A binder for this site on a type II toxin-antitoxin system RelE/ParE family toxin from Enterobacteriaceae faces mixed chemistry. Aromatic and aliphatic side chains lie among charged ones, across helices and a strand, so covering the oily patches risks cutting nearby charges off from water. The starting design is a helical minibinder of 72 residues. All structures and binding outcomes here are computer predictions, not measurements.

Target: MEMRWTKRAYKQLGAIPESDRLTIYKKVAALATEDASLDIVKLAGLKPRYRLRVGSYRVIYERVAGVPVVCLILEVKRRTTTTYLN

Starting binder: DEDLKALIMMARIAAKHLAEEPSPKDIKIELIRALGMLQRYAKAYRGDPKLKAEGEEAIKEAEEILEKYKNQ

Predicted structure:
Amino acid sequence: MEMRWTKRAYKQLGAIPESDRLTIYKKVAALATEDASLDIVKLAGLKPRYRLRVGSYRVIYERVAGVPVVCLILEVKRRTTTTYLN
Amino acid sequence: DEDLKALIMMARIAAKHLAEEPSPKDIKIELIRALGMLQRYAKAYRGDPKLKAEGEEAIKEAEEILEKYKNQ
């Protein structure tokens, strides 16, 4: 499995504090080993896209079929769980 | 050692993509940030000397790529 990050994902990652970035790096690295402890949800749609939860962040990625299979990191977003959405 | 392994992987991924991608600014920034962490973690790392040496190798590789694209 090969890992790739989109331009958007790199930009979003740059806004994330250092300790949180390291945690994200570790969880994303665990995708390549298919670690069963990862909190992953398959997203609806035509493309094989998934959401990985990393603490207060969500990582959106796509598994691109091929040899090797590519895990393409599309977005890294902070999770918000408040009832007030502005 | 999971921290150091993850930093090595990220620095190598970002360096490879910087060498291949036509739009290097965001990739360069992330490589610089990941490299800074890798340098600190590799310096402080007191475990497996082979892993520490791999970290030092990854630092050198990333620094060479950054220097090549410094003035883009």

Each variant is made from, and compared with, the best design so far, called the reference. Residues belong to the binder unless assigned to the target.

Problem: A6, in helix 1, rests against target Y25 and K26, while loop residue S23 has no lasting contact. Do A6M and S23W give the target a stronger partner?

Solution: No, the prediction is a far weaker one, with no reliable placement. Methionine may crowd the target helix, though the tryptophan could also contribute.

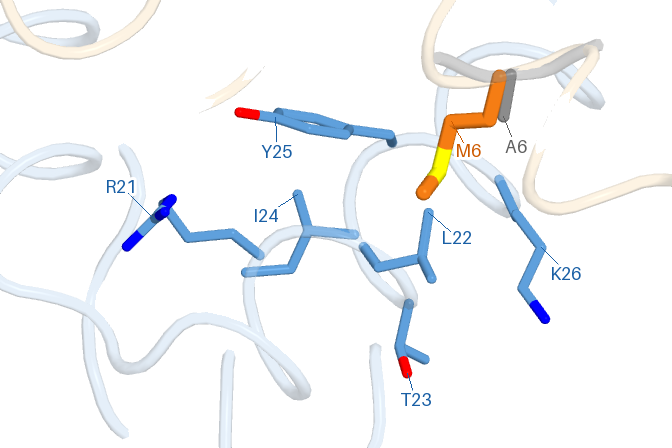
A6M is laid onto the reference pose, with the old side chain gray, the new one orange and target residues, including Y25 and K26, blue. Dashes in these pictures mark polar contacts in a single prediction; the text counts only contacts that most of the models share.

Problem: H17, in helix 1, touches target R4 and hydrogen-bonds to target Y10; R40, in helix 2, pairs with target E18. With H17D and R40H, does the binder hold on any differently?

Solution: Not really; predicted binding is about the same. D17 adds a salt bridge to target R4 and a hydrogen bond to the target W5 backbone, while H40 loses contact. Gain and loss may cancel.

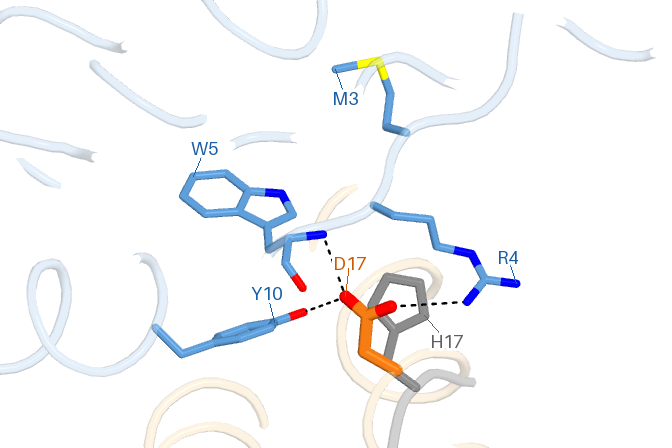
H17D appears with target R4, W5 and Y10.

Problem: A6 and helix 2 residue A34 both meet target Y25. Do A6F and A34S weaken or strengthen the association?

Solution: They greatly weaken the modelled association, leaving no dependable pose. This second setback with a bulky residue at position 6 suggests that space there is tight.

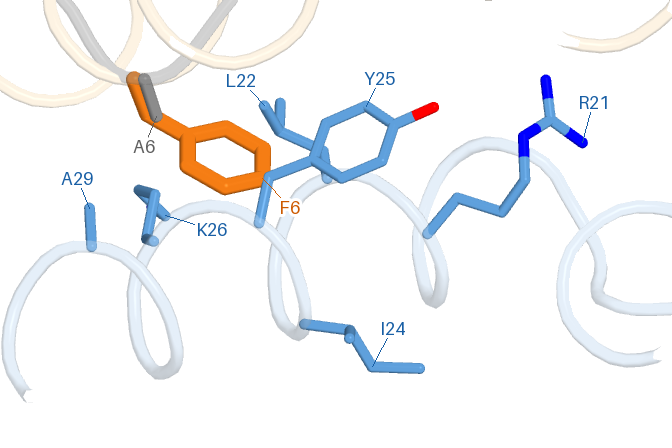
A6F is overlaid on the reference pose near target Y25, K26 and A29.

Problem: Along helix 1, M9 touches target A29, I13 meets target M3, A14 grazes target Y10, and H17 contacts target R4 and Y10. Should a variant with M9F, I13T, A14T and H17E bind worse?

Solution: No, it is expected to bind about as well. F9 spreads onto target M3, V28 and A32, T14 settles against target Y10, and E17 bonds to the target W5 backbone. These added contacts do not explain the unchanged result.

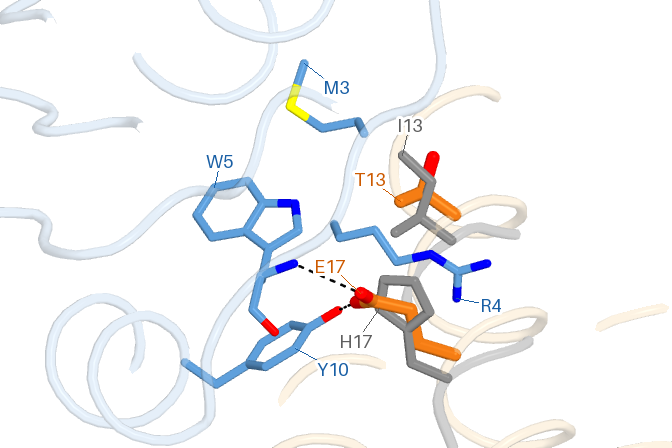
H17E and I13T appear with target M3, R4, W5 and Y10.

Problem: M9 touches target A29, and M37, in helix 2, lies against target E18 and Y25. Would M9K and M37R hurt how the binder sticks?

Solution: Yes, they are predicted to hurt badly, and no clear complex emerges. Partly burying the new charges may cost more than nearby target E18 can repay.

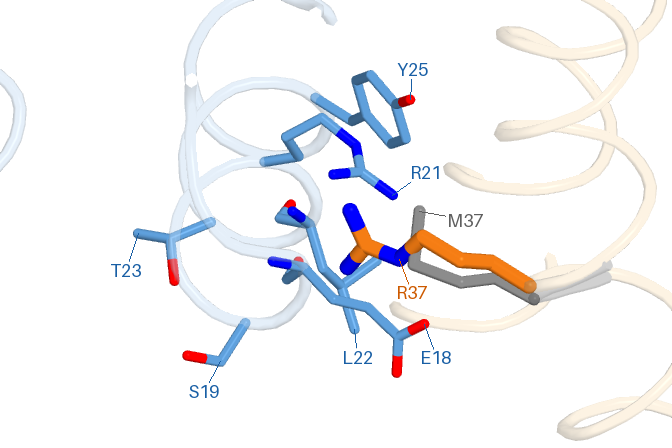
M37R is laid onto the reference pose near target E18, R21 and Y25.

Problem: A6 and L7 sit against target Y25, I13 against target M3, and I27 against target Y10. Should I expect A6K, L7R, I13V and I27V to boost binding?

Solution: No, expect a steep decline, with no trustworthy pose. Long positive side chains probably suit this nonpolar patch beside target K26 poorly, and the shorter valines may leave gaps.

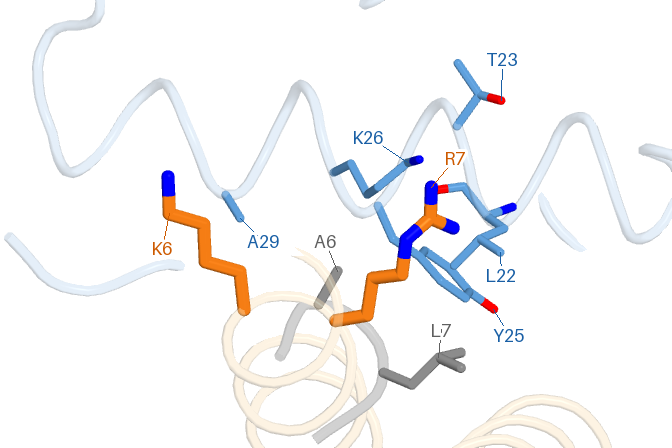
L7R and A6K are overlaid on the reference pose near target L22, Y25 and K26.

Problem: M9 contacts target A29, while K16 only brushes target E2. Do M9L and K16Y make a stronger partner?

Solution: No, a far weaker one is predicted, its placement uncertain. The old contacts offer little explanation, especially as an earlier variant tolerates phenylalanine at position 9.

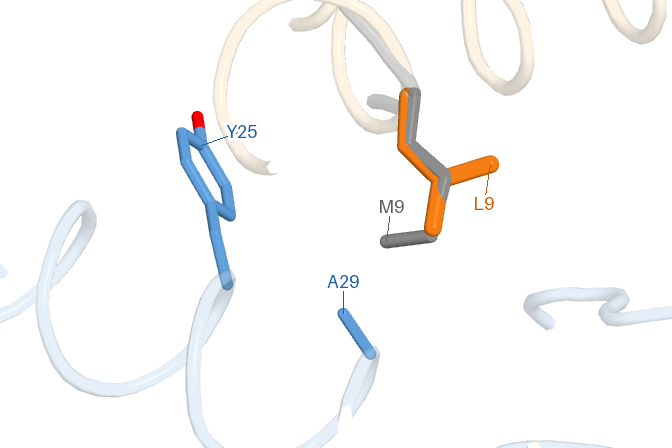
M9L is laid onto the reference pose beside target Y25 and A29.

Problem: L7 and M10 cover target Y25, E30 hydrogen-bonds to it, and D26 touches target K11. With L7F, M10Q, D26T and E30D, does the hold change?

Solution: Yes, the binder loses much of its predicted hold and has no reliable pose. Altered packing and a shorter acid may disrupt the fit around target Y25, but no edit can be singled out.

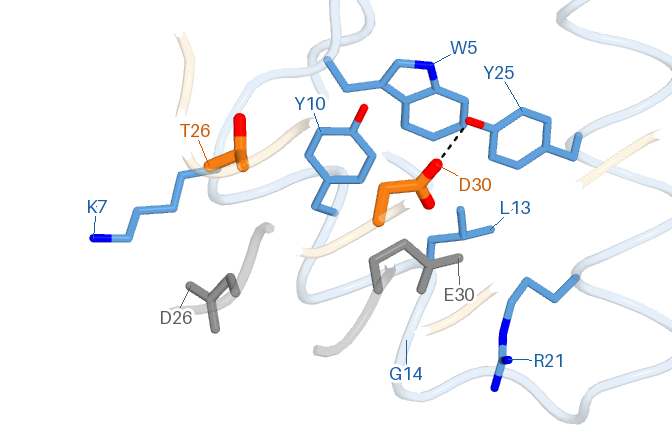
E30D and D26T appear with target K7, Y10, R21 and Y25.

Problem: Loop residue E21 has no stable partner, and D26, in helix 2, touches target K11. Do E21D and D26Y weaken or strengthen the association?

Solution: They strengthen it greatly in the prediction, and this variant becomes the reference. D21 forms a salt bridge with target K7, while Y26 lies against target K7, Y10 and K11. The ring probably offers a broad surface to the target's tyrosine and the hydrocarbon stems of its lysines, although either edit could drive the gain.

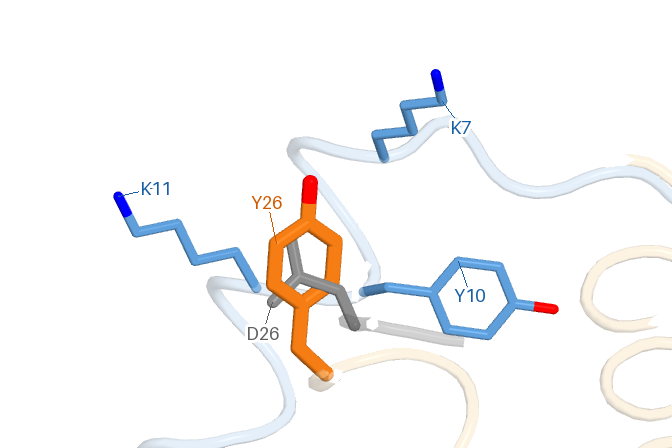
D26Y appears with target K7, Y10 and K11.

Problem: H17 now hydrogen-bonds to target Y10 and the target W5 backbone, and Y26 covers target K7, Y10 and K11. Should a variant with H17F and Y26D bind worse?

Solution: Yes, it is computed to bind far worse, without a convincing pose. Phenylalanine cannot make histidine's hydrogen bonds, and aspartate gives up the ring at position 26. Both losses plausibly matter.

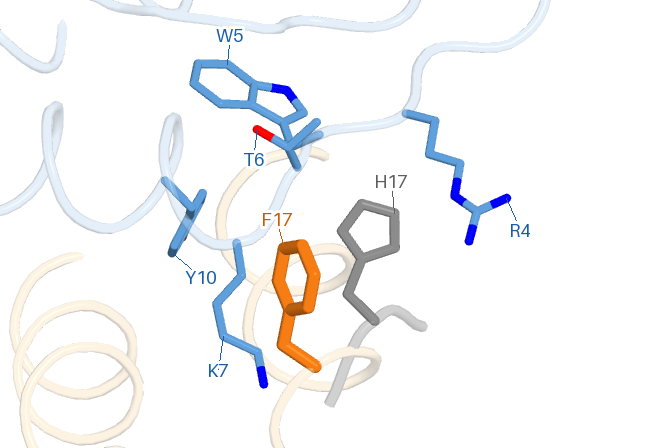
H17F appears with target R4, W5 and Y10.

Problem: At the start of helix 1, E2 skims target K26 and D3 forms a salt bridge with it. Would E2S and D3E hurt binding?

Solution: No, they are predicted to help, and both join the reference. E3 keeps the bridge and also leans on target L22 and K26, while S2 stays marginal. Glutamate's extra carbon may let it pack and pair at once.

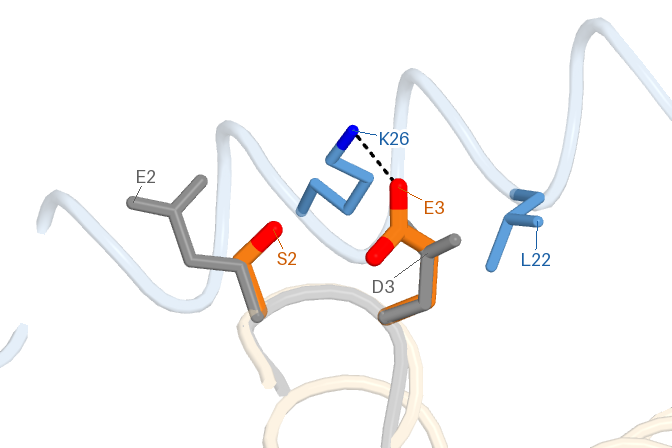
D3E and E2S appear with target L22 and K26.

Problem: A14 rests on target Y10, and D21 pairs with target K7. Should I expect a boost from A14W and D21E?

Solution: No, expect a large decline. W14 reaches target W5, Y10, L13 and Y25, but H17 loses its bond to the target W5 backbone and E21 makes no salt bridge. The large ring may displace its neighbours.

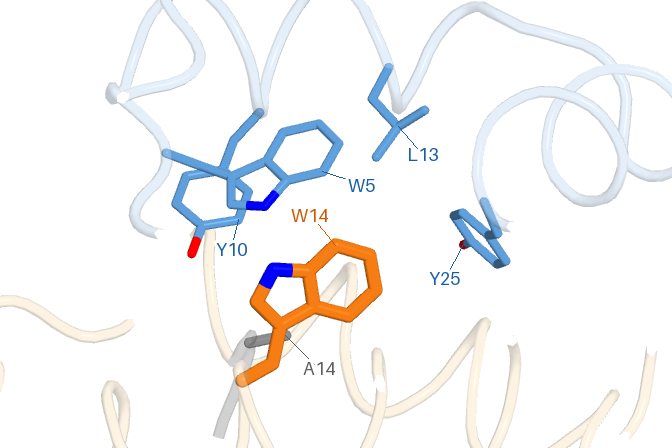
A14W appears with target W5, Y10, L13 and Y25.

Problem: M9 touches target M3 and A29, A14 meets target Y10, H17 bonds to target W5 and Y10, and loop residue P24 touches target K7. Do M9Q, A14S, H17Q and P24N make a stronger partner?

Solution: Yes, a stronger one is predicted, and it becomes the reference. Q17 preserves the hydrogen bonds, S14 stays on target Y10, Q9 keeps only target A29, and N24 hardly reaches target K7. Polar side chains may suit these positions, but the contacts do not explain the gain.

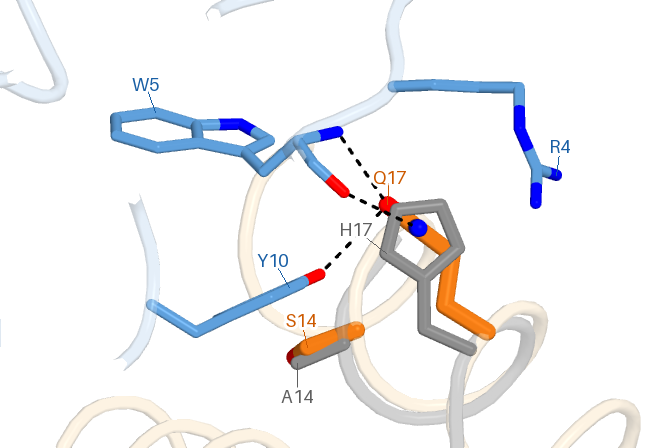
H17Q and A14S appear with target R4, W5 and Y10.

Problem: L7 covers target L22 and Y25, Q9 meets target A29, K16 now pairs with target E2, and Y26 lies on target Y10 and K11. With L7M, Q9V, K16A and Y26P, does the binder hold on differently?

Solution: Yes, its modelled hold drops sharply, and its position is unresolved. Proline removes the ring and may distort helix 2, while alanine cannot form the salt bridge.

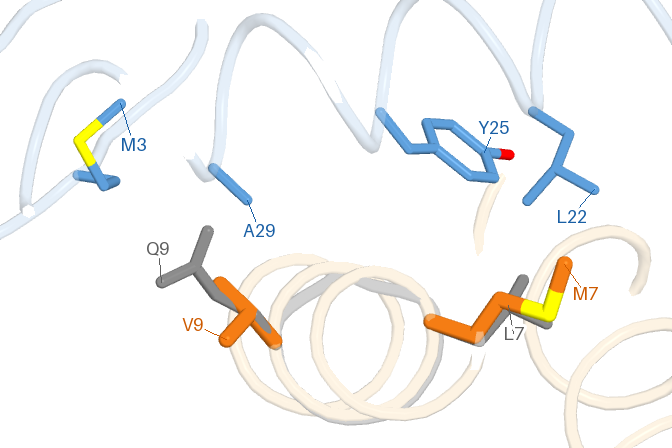
Q9V and L7M are overlaid on the reference pose near target M3, L22, Y25 and A29.

Problem: L7 covers target L22 and Y25, I13 meets target M3, E20 pairs with target R4, and R33 bonds to the target G14 backbone. Do L7Q, I13S, E20D and R33F weaken or strengthen the association?

Solution: They severely weaken the predicted association, leaving no credible pose. Losing nonpolar packing and the backbone bond probably outweighs any relief of repulsion between R33 and target R21.

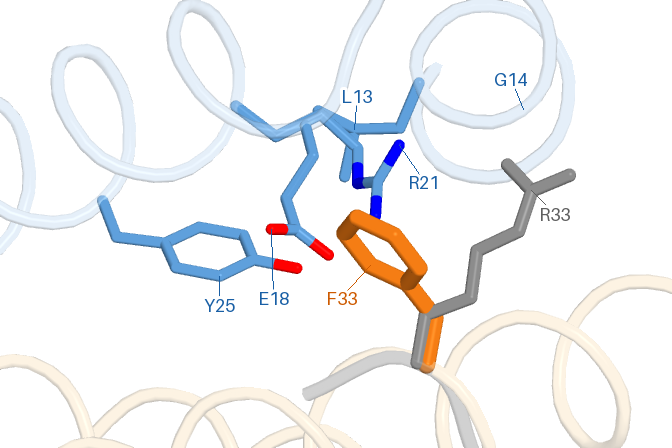
R33F is laid onto the reference pose near target G14, E18 and R21.

Problem: E30 pairs with target R21 and hydrogen-bonds to target Y25, while R40 pairs with target E18. Should a variant with E30Q and R40Y bind worse?

Solution: No, it is expected to roughly match the reference, which stays. Those polar links vanish, though Q30 still touches target Y10 and L13. The salt bridges may barely repay the cost of shedding water.

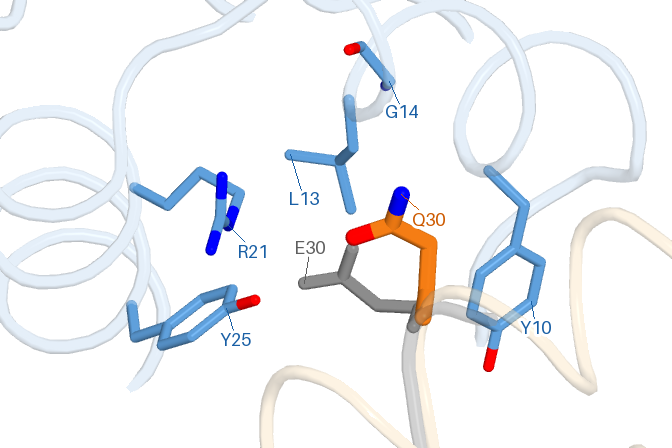
E30Q appears with target Y10, L13, R21 and Y25.

Problem: L7 covers target L22 and Y25, S14 touches target Y10, R40 pairs with target E18, and Y41 meets target L22. Would L7I, S14W, R40K and Y41F hurt binding?

Solution: Yes, they are predicted to hurt greatly. W14 contacts target W5, Y10 and L13 and bonds to target Y25, which I7 and E30 no longer touch. K40 scarcely reaches target E18, while F41 keeps its contact. As before, tryptophan at position 14 may gain contacts at its neighbours' expense.

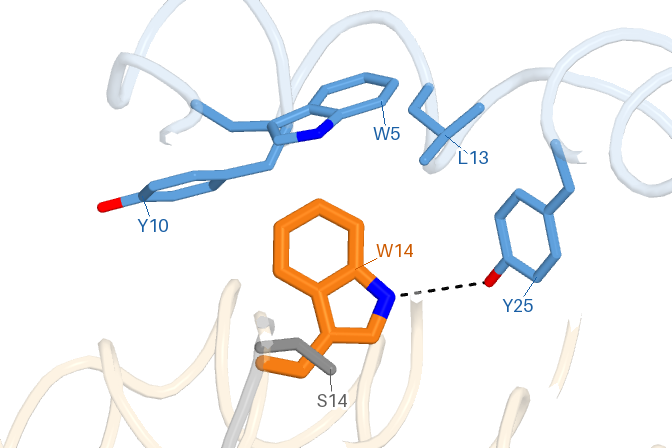
S14W appears with target W5, Y10, L13 and Y25.

The best design overall carries E2S, D3E, M9Q, A14S, H17Q, E21D, P24N and D26Y. It has a confidently modelled interface and is predicted to bind far better than the start.

Final binder: DSELKALIQMARISAKQLAEDPSNKYIKIELIRALGMLQRYAKAYRGDPKLKAEGEEAIKEAEEILEKYKNQ

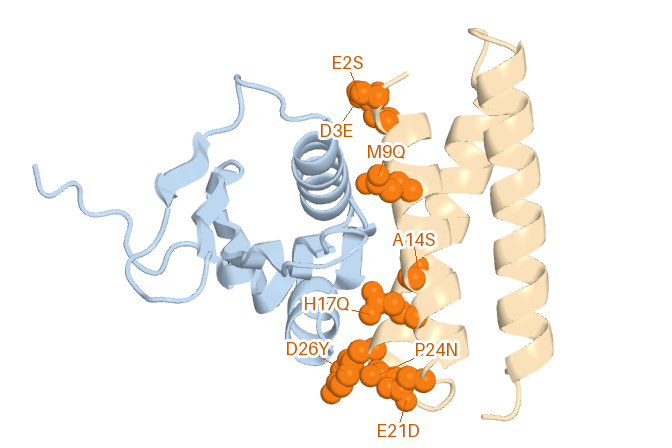
The whole final complex shows the target in pale blue and the binder in pale orange, with side chains that differ from the start as orange spheres.

The predictions favor a nonpolar core around target L22 and Y25, built from small A6 and A34 and larger L7, M10 and M37, with I13 on target M3. Around target Y10, they favor an aromatic ring at position 26 beside I27, a small residue at 14, and a hydrogen-bonding side chain at 17 that reaches the target W5 backbone.

At the rim, the favored design pairs E3, K16 and E20 with target K26, E2 and R4, respectively, and keeps R33 against the target G14 backbone. The salt bridges from positions 30 and 40 appear dispensable.

Because the edits come in groups, these preferences are inferences. The predictions argue against bulk at positions 6 and 14, charged or polar replacements at 7, 10 and 37, and giving up the ring at 26 or the hydrogen bonds at 17.